Biochemist: The site on bacterial YbaZ mixes greasy side chains with arginines and acidic residues, along a helix and its flanking loops. How does a binder cover the hydrophobic parts while accommodating the charges? Ours has 74 residues.

Target: MSGNYERIYAAVRRIPEGRVATYGQVARLAGLPRHARQVGYALHALPDGSDVPWQRVVNAQGAVSPRSVPGFEDQQRVLLIREGVVFAPSGRIPLARYQWGRKVPAPEAGPPPTAPGKNRVSRGAGRR

Starting binder: EDEFEKLLKEFKELKEEAKKSKNPKGAHKDEIKDLYKRFLKSLDKSEDREEKRKFAKILVEIIAIYKKYKKKEQ

Computed backbone of the complex, before any changes:
Amino acid sequence: MSGNYERIYAAVRRIPEGRVATYGQVARLAGLPRHARQVGYALHALPDGSDVPWQRVVNAQGAVSPRSVPGFEDQQRVLLIREGVVFAPSGRIPLARYQWGRKVPAPEAGPPPTAPGKNRVSRGAGRR
Amino acid sequence: EDEFEKLLKEFKELKEEAKKSKNPKGAHKDEIKDLYKRFLKSLDKSEDREEKRKFAKILVEIIAIYKKYKKKEQ
Repeated sequence: MSGNYERIYAAVRRIPEGRVATYGQVARLAGLPRHARQVGYALHALPDGSDVPWQRVVNAQGAVSPRSVPGFEDQQRVLLIREGVVFAPSGRIPLARYQWGRKVPAPEAGPPPTAPGKNRVSRGAGRR
Repeated sequence: EDEFEKLLKEFKELKEEAKKSKNPKGAHKDEIKDLYKRFLKSLDKSEDREEKRKFAKILVEIIAIYKKYKKKEQ
């Protein structure tokens, strides 16, 4: 039972600096699929001064939690900014860029044949 | 002249005062919270990623200083 919390903390420690993971992702890594709420409880139970990087866990929309010392607002956001995370104007983290285990999208098959600035039609005009 | 440099000077003064004091009075804690809020406001106004990171590093240090005082009270 304390083993579930330790599994969660071990999973969180694997998240690289400058990256984030969702609660569901951490739950799956900890061997506790469908138990994302348990991840939240485990992170809330961390003592002050813990070296577990709880700030790297966000919800599925890339939102941070309001956890903070009274009078020190936006602690999770500040910690992530220190790590180099850039927040969108909405206040959310772009998961496509920052979620751990997510590769930067790149052309898998390459662009359409000959796609230099819409030059697909270089031989015959911009037909449909 | 630079808002970052001005706030940094105030932060350095806070650190020196915190080092000299074994049991600072409650006003010292209010000064720490006030400095945090001003740095956070400056972080939010900045459009420079590197400047934001510098502010964030300082903000984390301010929290650590406050926690050190809070721990002494307990």

Structural biologist: It lays its second and third helices across that surface. Every structure and binding effect here comes from computation, not experiment. We compare each variant with the reference, the best design so far, and all edits are to the binder.

Biochemist: Take L8K/L59M/I63H. L8 has no steady contact, L59 touches target V78, and I63 touches target F72 and Q75. Positive, negative or null for affinity?

Structural biologist: Null, by prediction, so the reference stands. M59 and H63 keep those contacts, H63 adds a hydrogen bond to Q75, and K8 stays off the interface. An extra hydrogen bond need not bring a net gain.

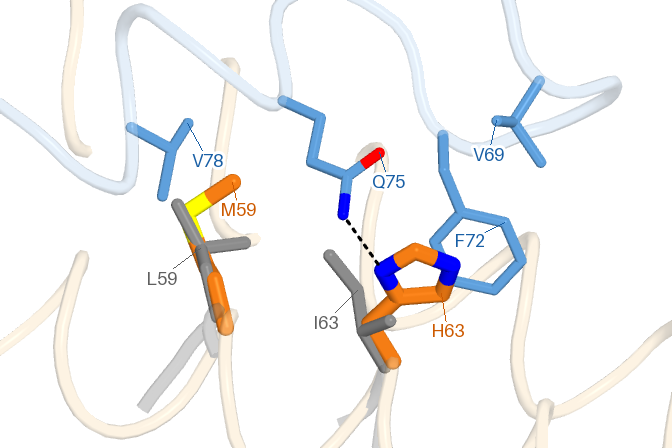
I63H and L59M near target F72, Q75 and V78, with old side chains gray, new ones orange and target residues blue. Dashes in these pictures mark polar contacts in a single prediction; only those that persist from model to model count as bonds in the text.

Biochemist: In Y36R/A56W/I63Q, Y36 starts against target F72, hydrogen-bonded to the E73 backbone, A56 against target V78, I81 and R82, and I63 against F72 and Q75. Better, worse or the same?

Structural biologist: Predicted to be far worse, with no reliable placement on the target. Tryptophan may not fit the alanine's space, though both other edits also give up hydrophobic surface.

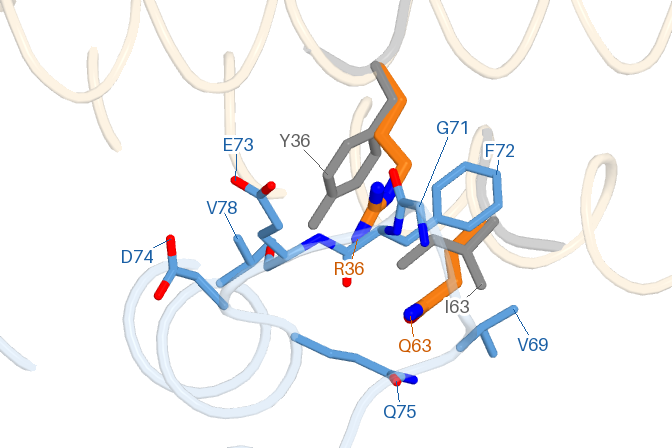
Y36R and I63Q overlaid on the reference pose, near target F72, E73 and Q75.

Biochemist: Does Y36L/L43E/Y66V enhance affinity? Both tyrosines touch target F72, Y66 also reaches target V69, and L43 sits on target I81.

Structural biologist: No, predicted affinity falls sharply, and the binding mode is uncertain. Removing two rings from around F72 and putting a charge beside I81 could each hurt.

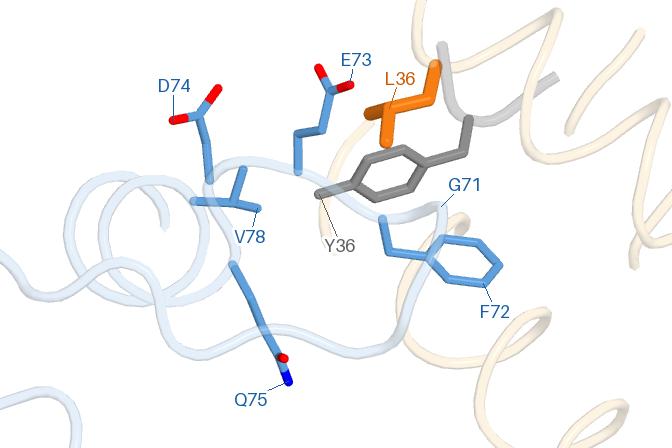
Y36L overlaid on the reference pose, near target F72, E73 and Q75.

Biochemist: What happens with E1S/L59M/I63H? E1 has no steady partner, while L59 meets target V78 and I63 meets target F72 and Q75.

Structural biologist: Predicted binding increases, and this becomes the reference. M59 stays on V78, H63 on F72, and binder K33 picks up target G71. It differs from the first variant only at positions 1 and 8, both off the interface, so contacts don't explain the different outcomes.

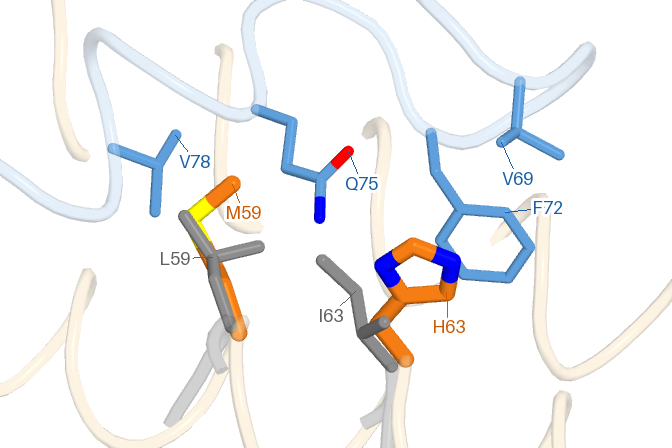
I63H and L59M near target F72, Q75 and V78.

Biochemist: Is L43H/R53I/I62M an upgrade? L43 touches target I81, and I62 grazes target F72. R53 lies on target G84 and hydrogen-bonds to the target's R82 backbone.

Structural biologist: No, a large predicted downgrade. Each new residue keeps its packing partner, but isoleucine cannot make the hydrogen bond, and binder A56 loses target V78. The missing bond, or a more polar neighbor for I81, may be responsible.

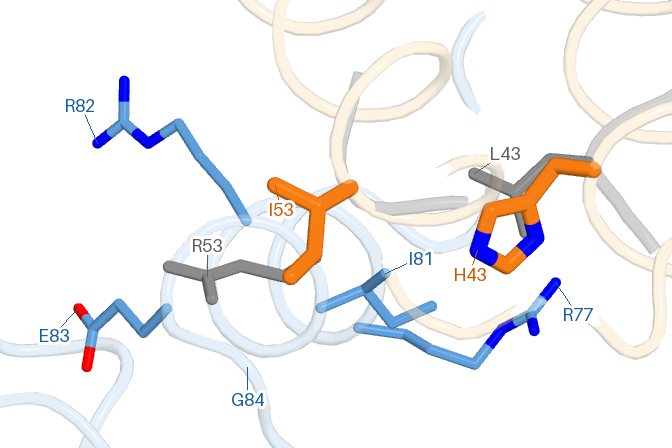
R53I and L43H near target I81, R82 and G84.

Biochemist: How would you rate K33L/L43I/D44F? K33 touches target G71 and F72, L43 touches target I81, and D44 forms a salt bridge with target R77.

Structural biologist: Negative, in the prediction. L33 and I43 keep their partners, while F44 only rests against R77, so the lost charge pair is a plausible cost. Binder I32 also leaves F72, and Y36 moves its hydrogen bond to target Q75.

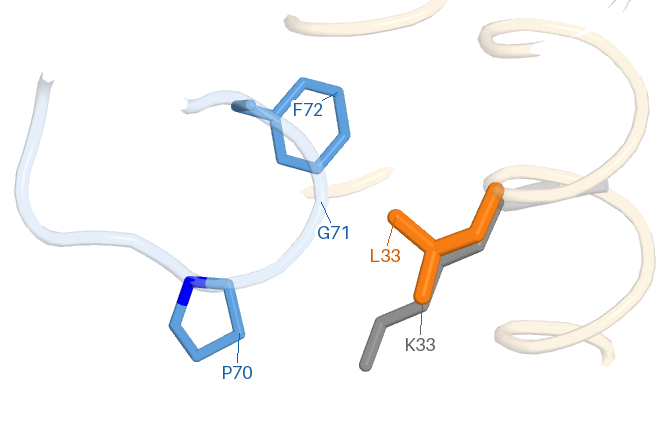
K33L near target P70, G71 and F72.

Biochemist: Is K37Y/L43Q/V60A better, worse or the same? K37 brushes target G71, L43 covers target I81, and V60 meets target L79 and R82.

Structural biologist: Far worse by prediction, with no trustworthy pose. A polar residue at 43 and a smaller one at 60 probably thin the hydrophobic contact with the target's helix.

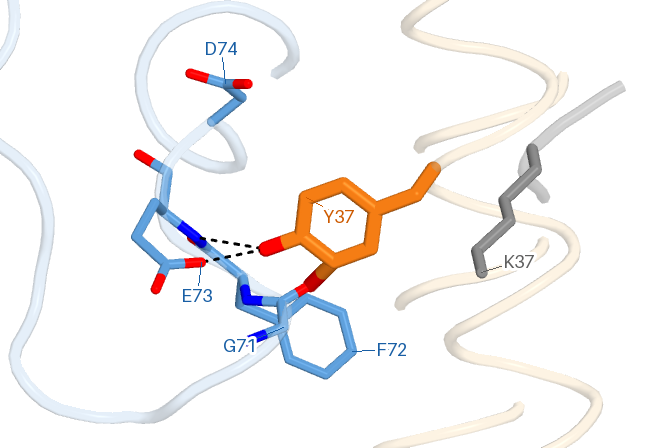
K37Y near target G71, F72 and E73.

Biochemist: Does K25Y/L43M/K67M enhance affinity? Neither lysine has a steady partner, and L43 rests on target I81.

Structural biologist: Yes, predicted affinity is enhanced, and these edits join the reference. M43 keeps I81, M67 reaches target D48 and V69, and Y25 makes no steady contact. Binder I32 loses target F72, and K33 loses G71. Flexible, nonpolar methionines may fit better and extend the interface, though neither is tested alone.

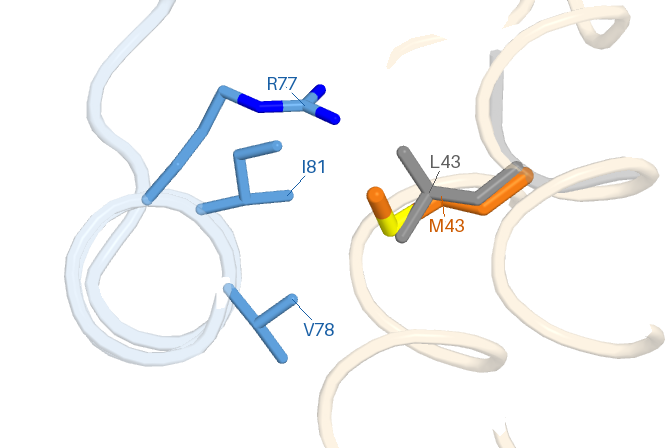
L43M near target R77, V78 and I81.

Biochemist: What does Y36W/D44N/H63M do? In this reference, Y36 touches target F72 and hydrogen-bonds to target Q75, H63 touches both, and D44 pairs with target R77.

Structural biologist: Predicted binding stays put. W36 contacts target F72, Q75 and V78 and hydrogen-bonds to the E73 backbone. M63 keeps the histidine's partners, and N44 holds R77 by a hydrogen bond. Extra packing may offset the lost salt bridge.

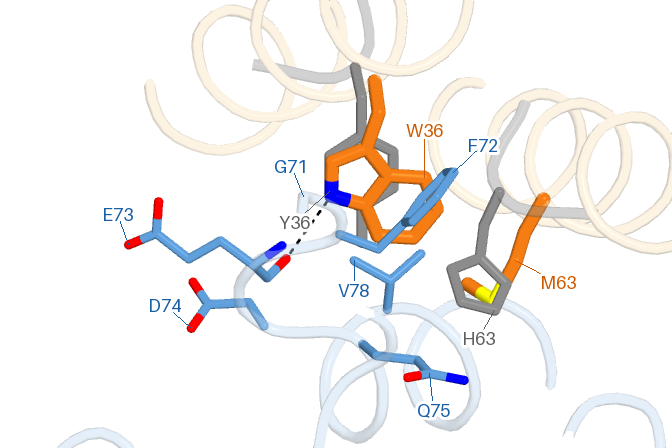
Y36W and H63M near target F72, E73, Q75 and V78.

Biochemist: Is A56L/M59W/Y66W an upgrade? A56 faces target V78, I81 and R82, M59 also touches V78, and Y66 touches target F72.

Structural biologist: No, a steep predicted downgrade, without a dependable pose. All three side chains grow, and crowding around V78 could keep the helices apart.

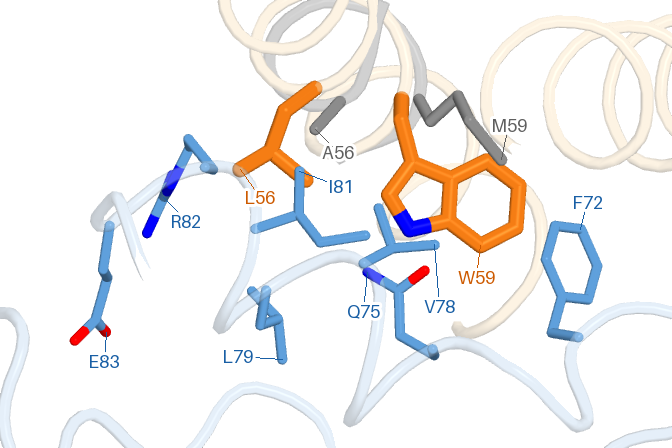
A56L and M59W overlaid on the reference pose, near target V78, I81 and R82.

Biochemist: Rate E16K/A27S/H63Y. Only H63 has steady partners, target F72 and Q75.

Structural biologist: Null for predicted affinity. Y63 keeps both and adds target V69, while K16 and S27 stay clear. Position 63 seems to have room for a larger ring, without evident benefit.

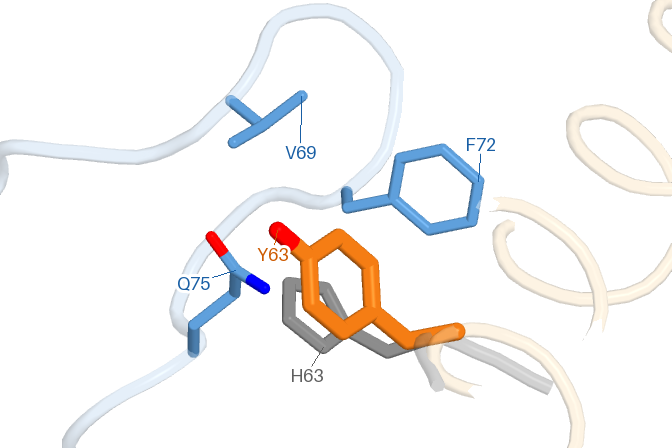
H63Y near target V69, F72 and Q75.

Biochemist: How does Y36E/H63F/M67Y compare? Y36 and H63 both engage target F72 and Q75, and M67 touches target D48 and V69.

Structural biologist: Much worse in the model, and the binder shifts. E36 has no steady contact, F63 sits on target Q75 and V78, and Y67 on target D48 and G49. Binder positions 33, 36 and 63 all lose F72. Since tyrosine is tolerated at 63, I suspect the glutamate more than the phenylalanine.

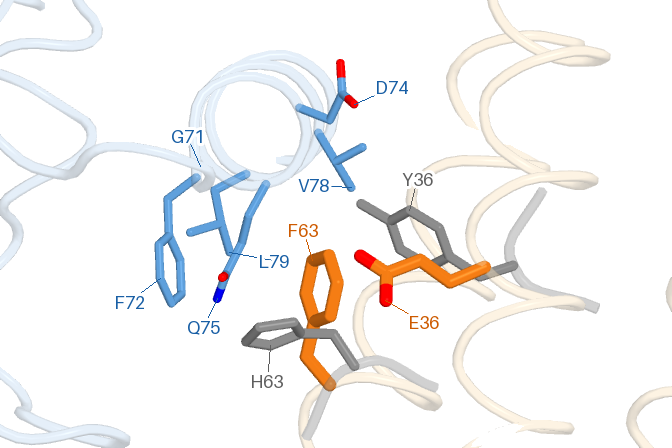
H63F and Y36E near target F72, Q75 and V78.

Biochemist: Does R49L/K57R/Y66F enhance affinity? Binder R49 touches target V86, close to the like charge of target R97. K57 meets target R82, and Y66 meets target F72.

Structural biologist: No, predicted affinity is comparable. All three packing contacts survive. Removing the like charge brings no net gain in this combination, and the hydroxyl at 66 looks dispensable.

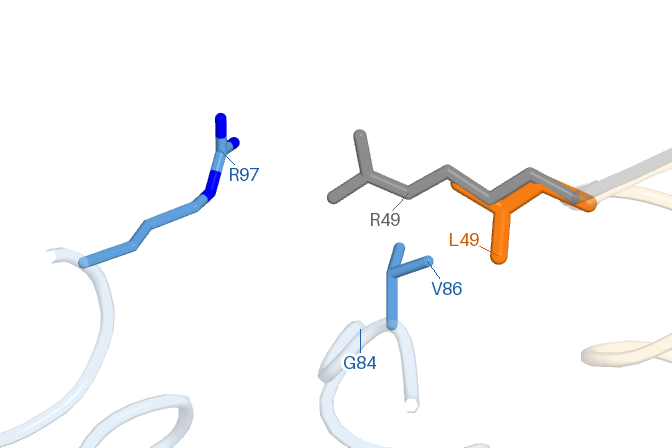
R49L near target G84, V86 and R97.

Biochemist: What happens with L40V/M59Q/V60L? L40 touches target D74, M59 target V78, and V60 target L79 and R82.

Structural biologist: Predicted binding drops steeply, leaving no convincing pose. Glutamine puts a polar amide beside V78, and leucine may overfill the valine's place, but their effects can't be separated from the shortening at 40.

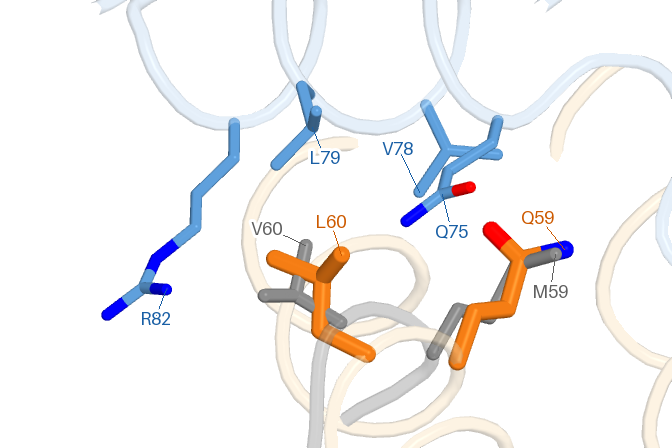
V60L and M59Q near target V78, L79 and R82.

Biochemist: Is R53Y/A56W/V60Y an upgrade? All three original residues engage target R82, with R53 bonding to its backbone and A56 and V60 packing against it.

Structural biologist: No, a major predicted downgrade, and the placement is unreliable. Three bulky rings on successive helical turns probably cannot fit where the chains approach so closely.

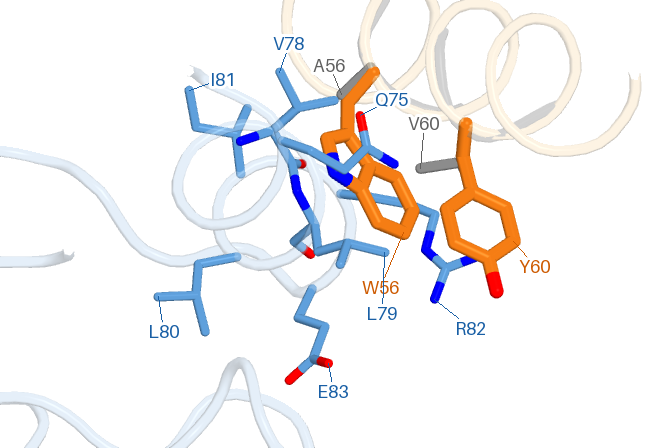
V60Y and A56W overlaid on the reference pose, near target V78, L79, I81 and R82.

Biochemist: Rate M59L/H63E/Y66I. M59 touches target V78, H63 target F72 and Q75, and Y66 also F72.

Structural biologist: Strongly negative, by prediction. L59 keeps V78, and E63 and I66 still touch F72, but position 63 loses Q75. Binder K33 leaves F72 as M67 reaches it. Leucine is the starting residue at 59, so the carboxylate beside F72 and the missing ring at 66 are likelier causes.

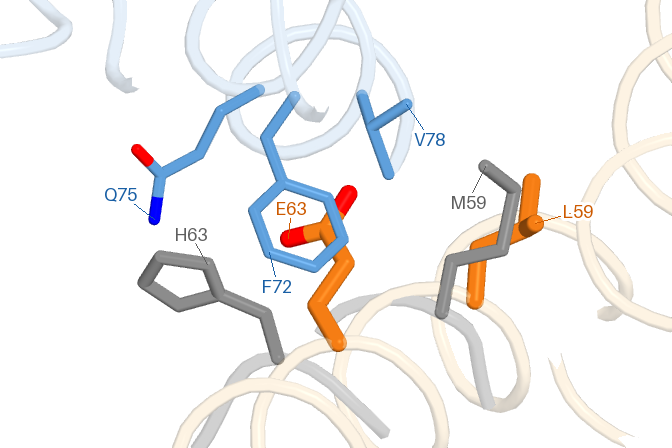
H63E and M59L near target F72, Q75 and V78.

Biochemist: Is Y36I/R53Y/M67F better, worse or the same? Y36 engages target F72 and Q75, R53 the target's R82 backbone and G84, and M67 target D48 and V69.

Structural biologist: Far worse in the prediction, with no well-defined pose. Losing the ring at 36 and the arginine at 53 could weaken both ends of the interface.

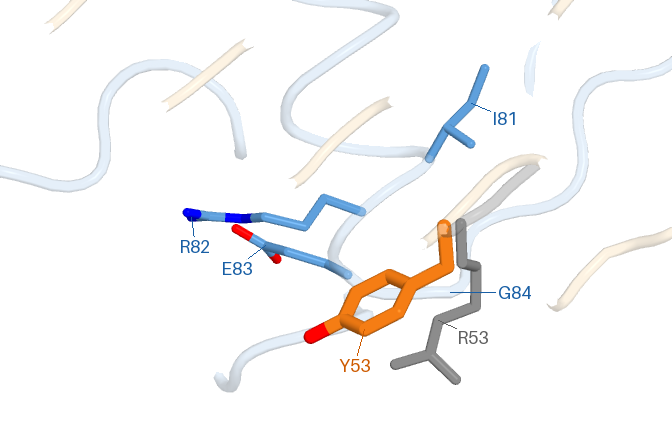
R53Y overlaid on the reference pose, near target R82 and G84.

Biochemist: Does Y36K/R49L/Y66W enhance affinity? Both tyrosines touch target F72, Y36 bonds to target Q75, and binder R49 rests on target V86.

Structural biologist: No, predicted affinity is greatly diminished. K36 touches F72 and bonds to the target's G71 backbone, W66 keeps F72, and L49 keeps V86. Binder I62 gains F72 while K33 loses it. R49L is tolerated in another variant, which points toward the tyrosine replacements.

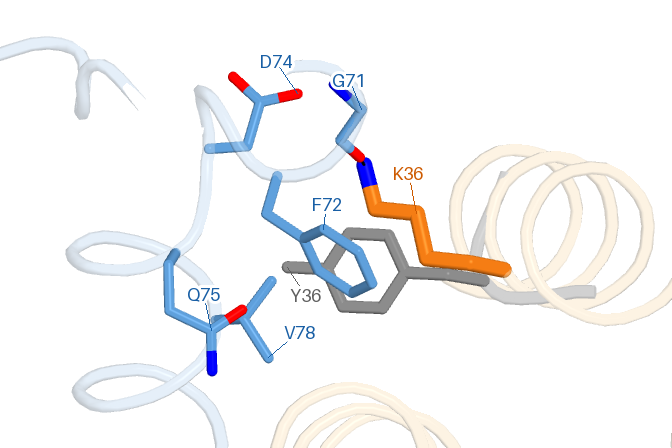
Y36K near target G71, F72 and Q75.

Biochemist: What does L40F/R53A/A56M do? L40 touches target D74, R53 the target's R82 backbone and G84, and A56 target V78, I81 and R82.

Structural biologist: Predicted binding decreases greatly, and the binder docks differently. F40 now meets target V78 and R82, A53 target G71, and M56 target F72, Q75 and V78. Added bulk and the lost arginine bond may disfavor the original arrangement.

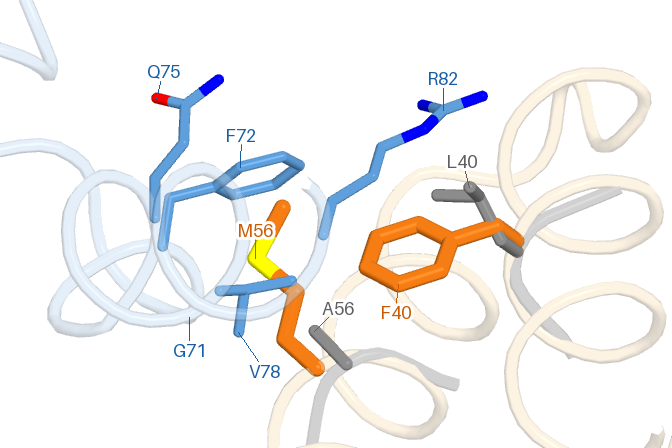
A56M and L40F near target F72, V78 and R82, with the old binder overlaid on the new pose.

Biochemist: Which design comes out best?

Structural biologist: The one carrying E1S/K25Y/L43M/L59M/I63H/K67M. It is predicted to bind far better than the start, with a confidently modelled interface.

Final binder: SDEFEKLLKEFKELKEEAKKSKNPYGAHKDEIKDLYKRFLKSMDKSEDREEKRKFAKIMVEIHAIYMKYKKKEQ

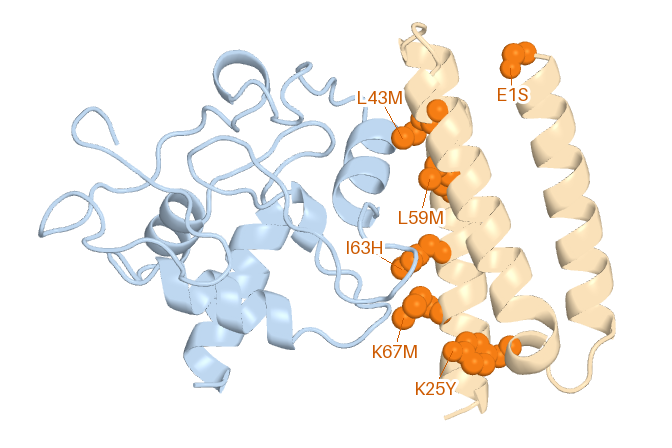
The final complex, with the target pale blue, the binder pale orange and side chains that differ from the start as orange spheres.

Biochemist: So what does this target want from a binder?

Structural biologist: Edits come in groups, so preferences at individual positions are inferences. Around target F72, the predictions favor aromatic rings: tyrosine or tryptophan at binder position 36, and tyrosine or phenylalanine at 66. Histidine, methionine or tyrosine suits 63, and methionine at 67 extends the contact to target D48 and V69.

Along the target's helix, they favor a small alanine at binder position 56, valine at 60, and methionines at 43 and 59 against target I81 and V78. Binder R53 supplies a hydrogen bond to the target's R82 backbone. Binder D44 pairs with target R77, although asparagine is tolerated in one combination.

The predictions argue against enlarging 56, resizing 60, replacing R53, putting polar side chains at 43, or stripping the rings from 36 and 66.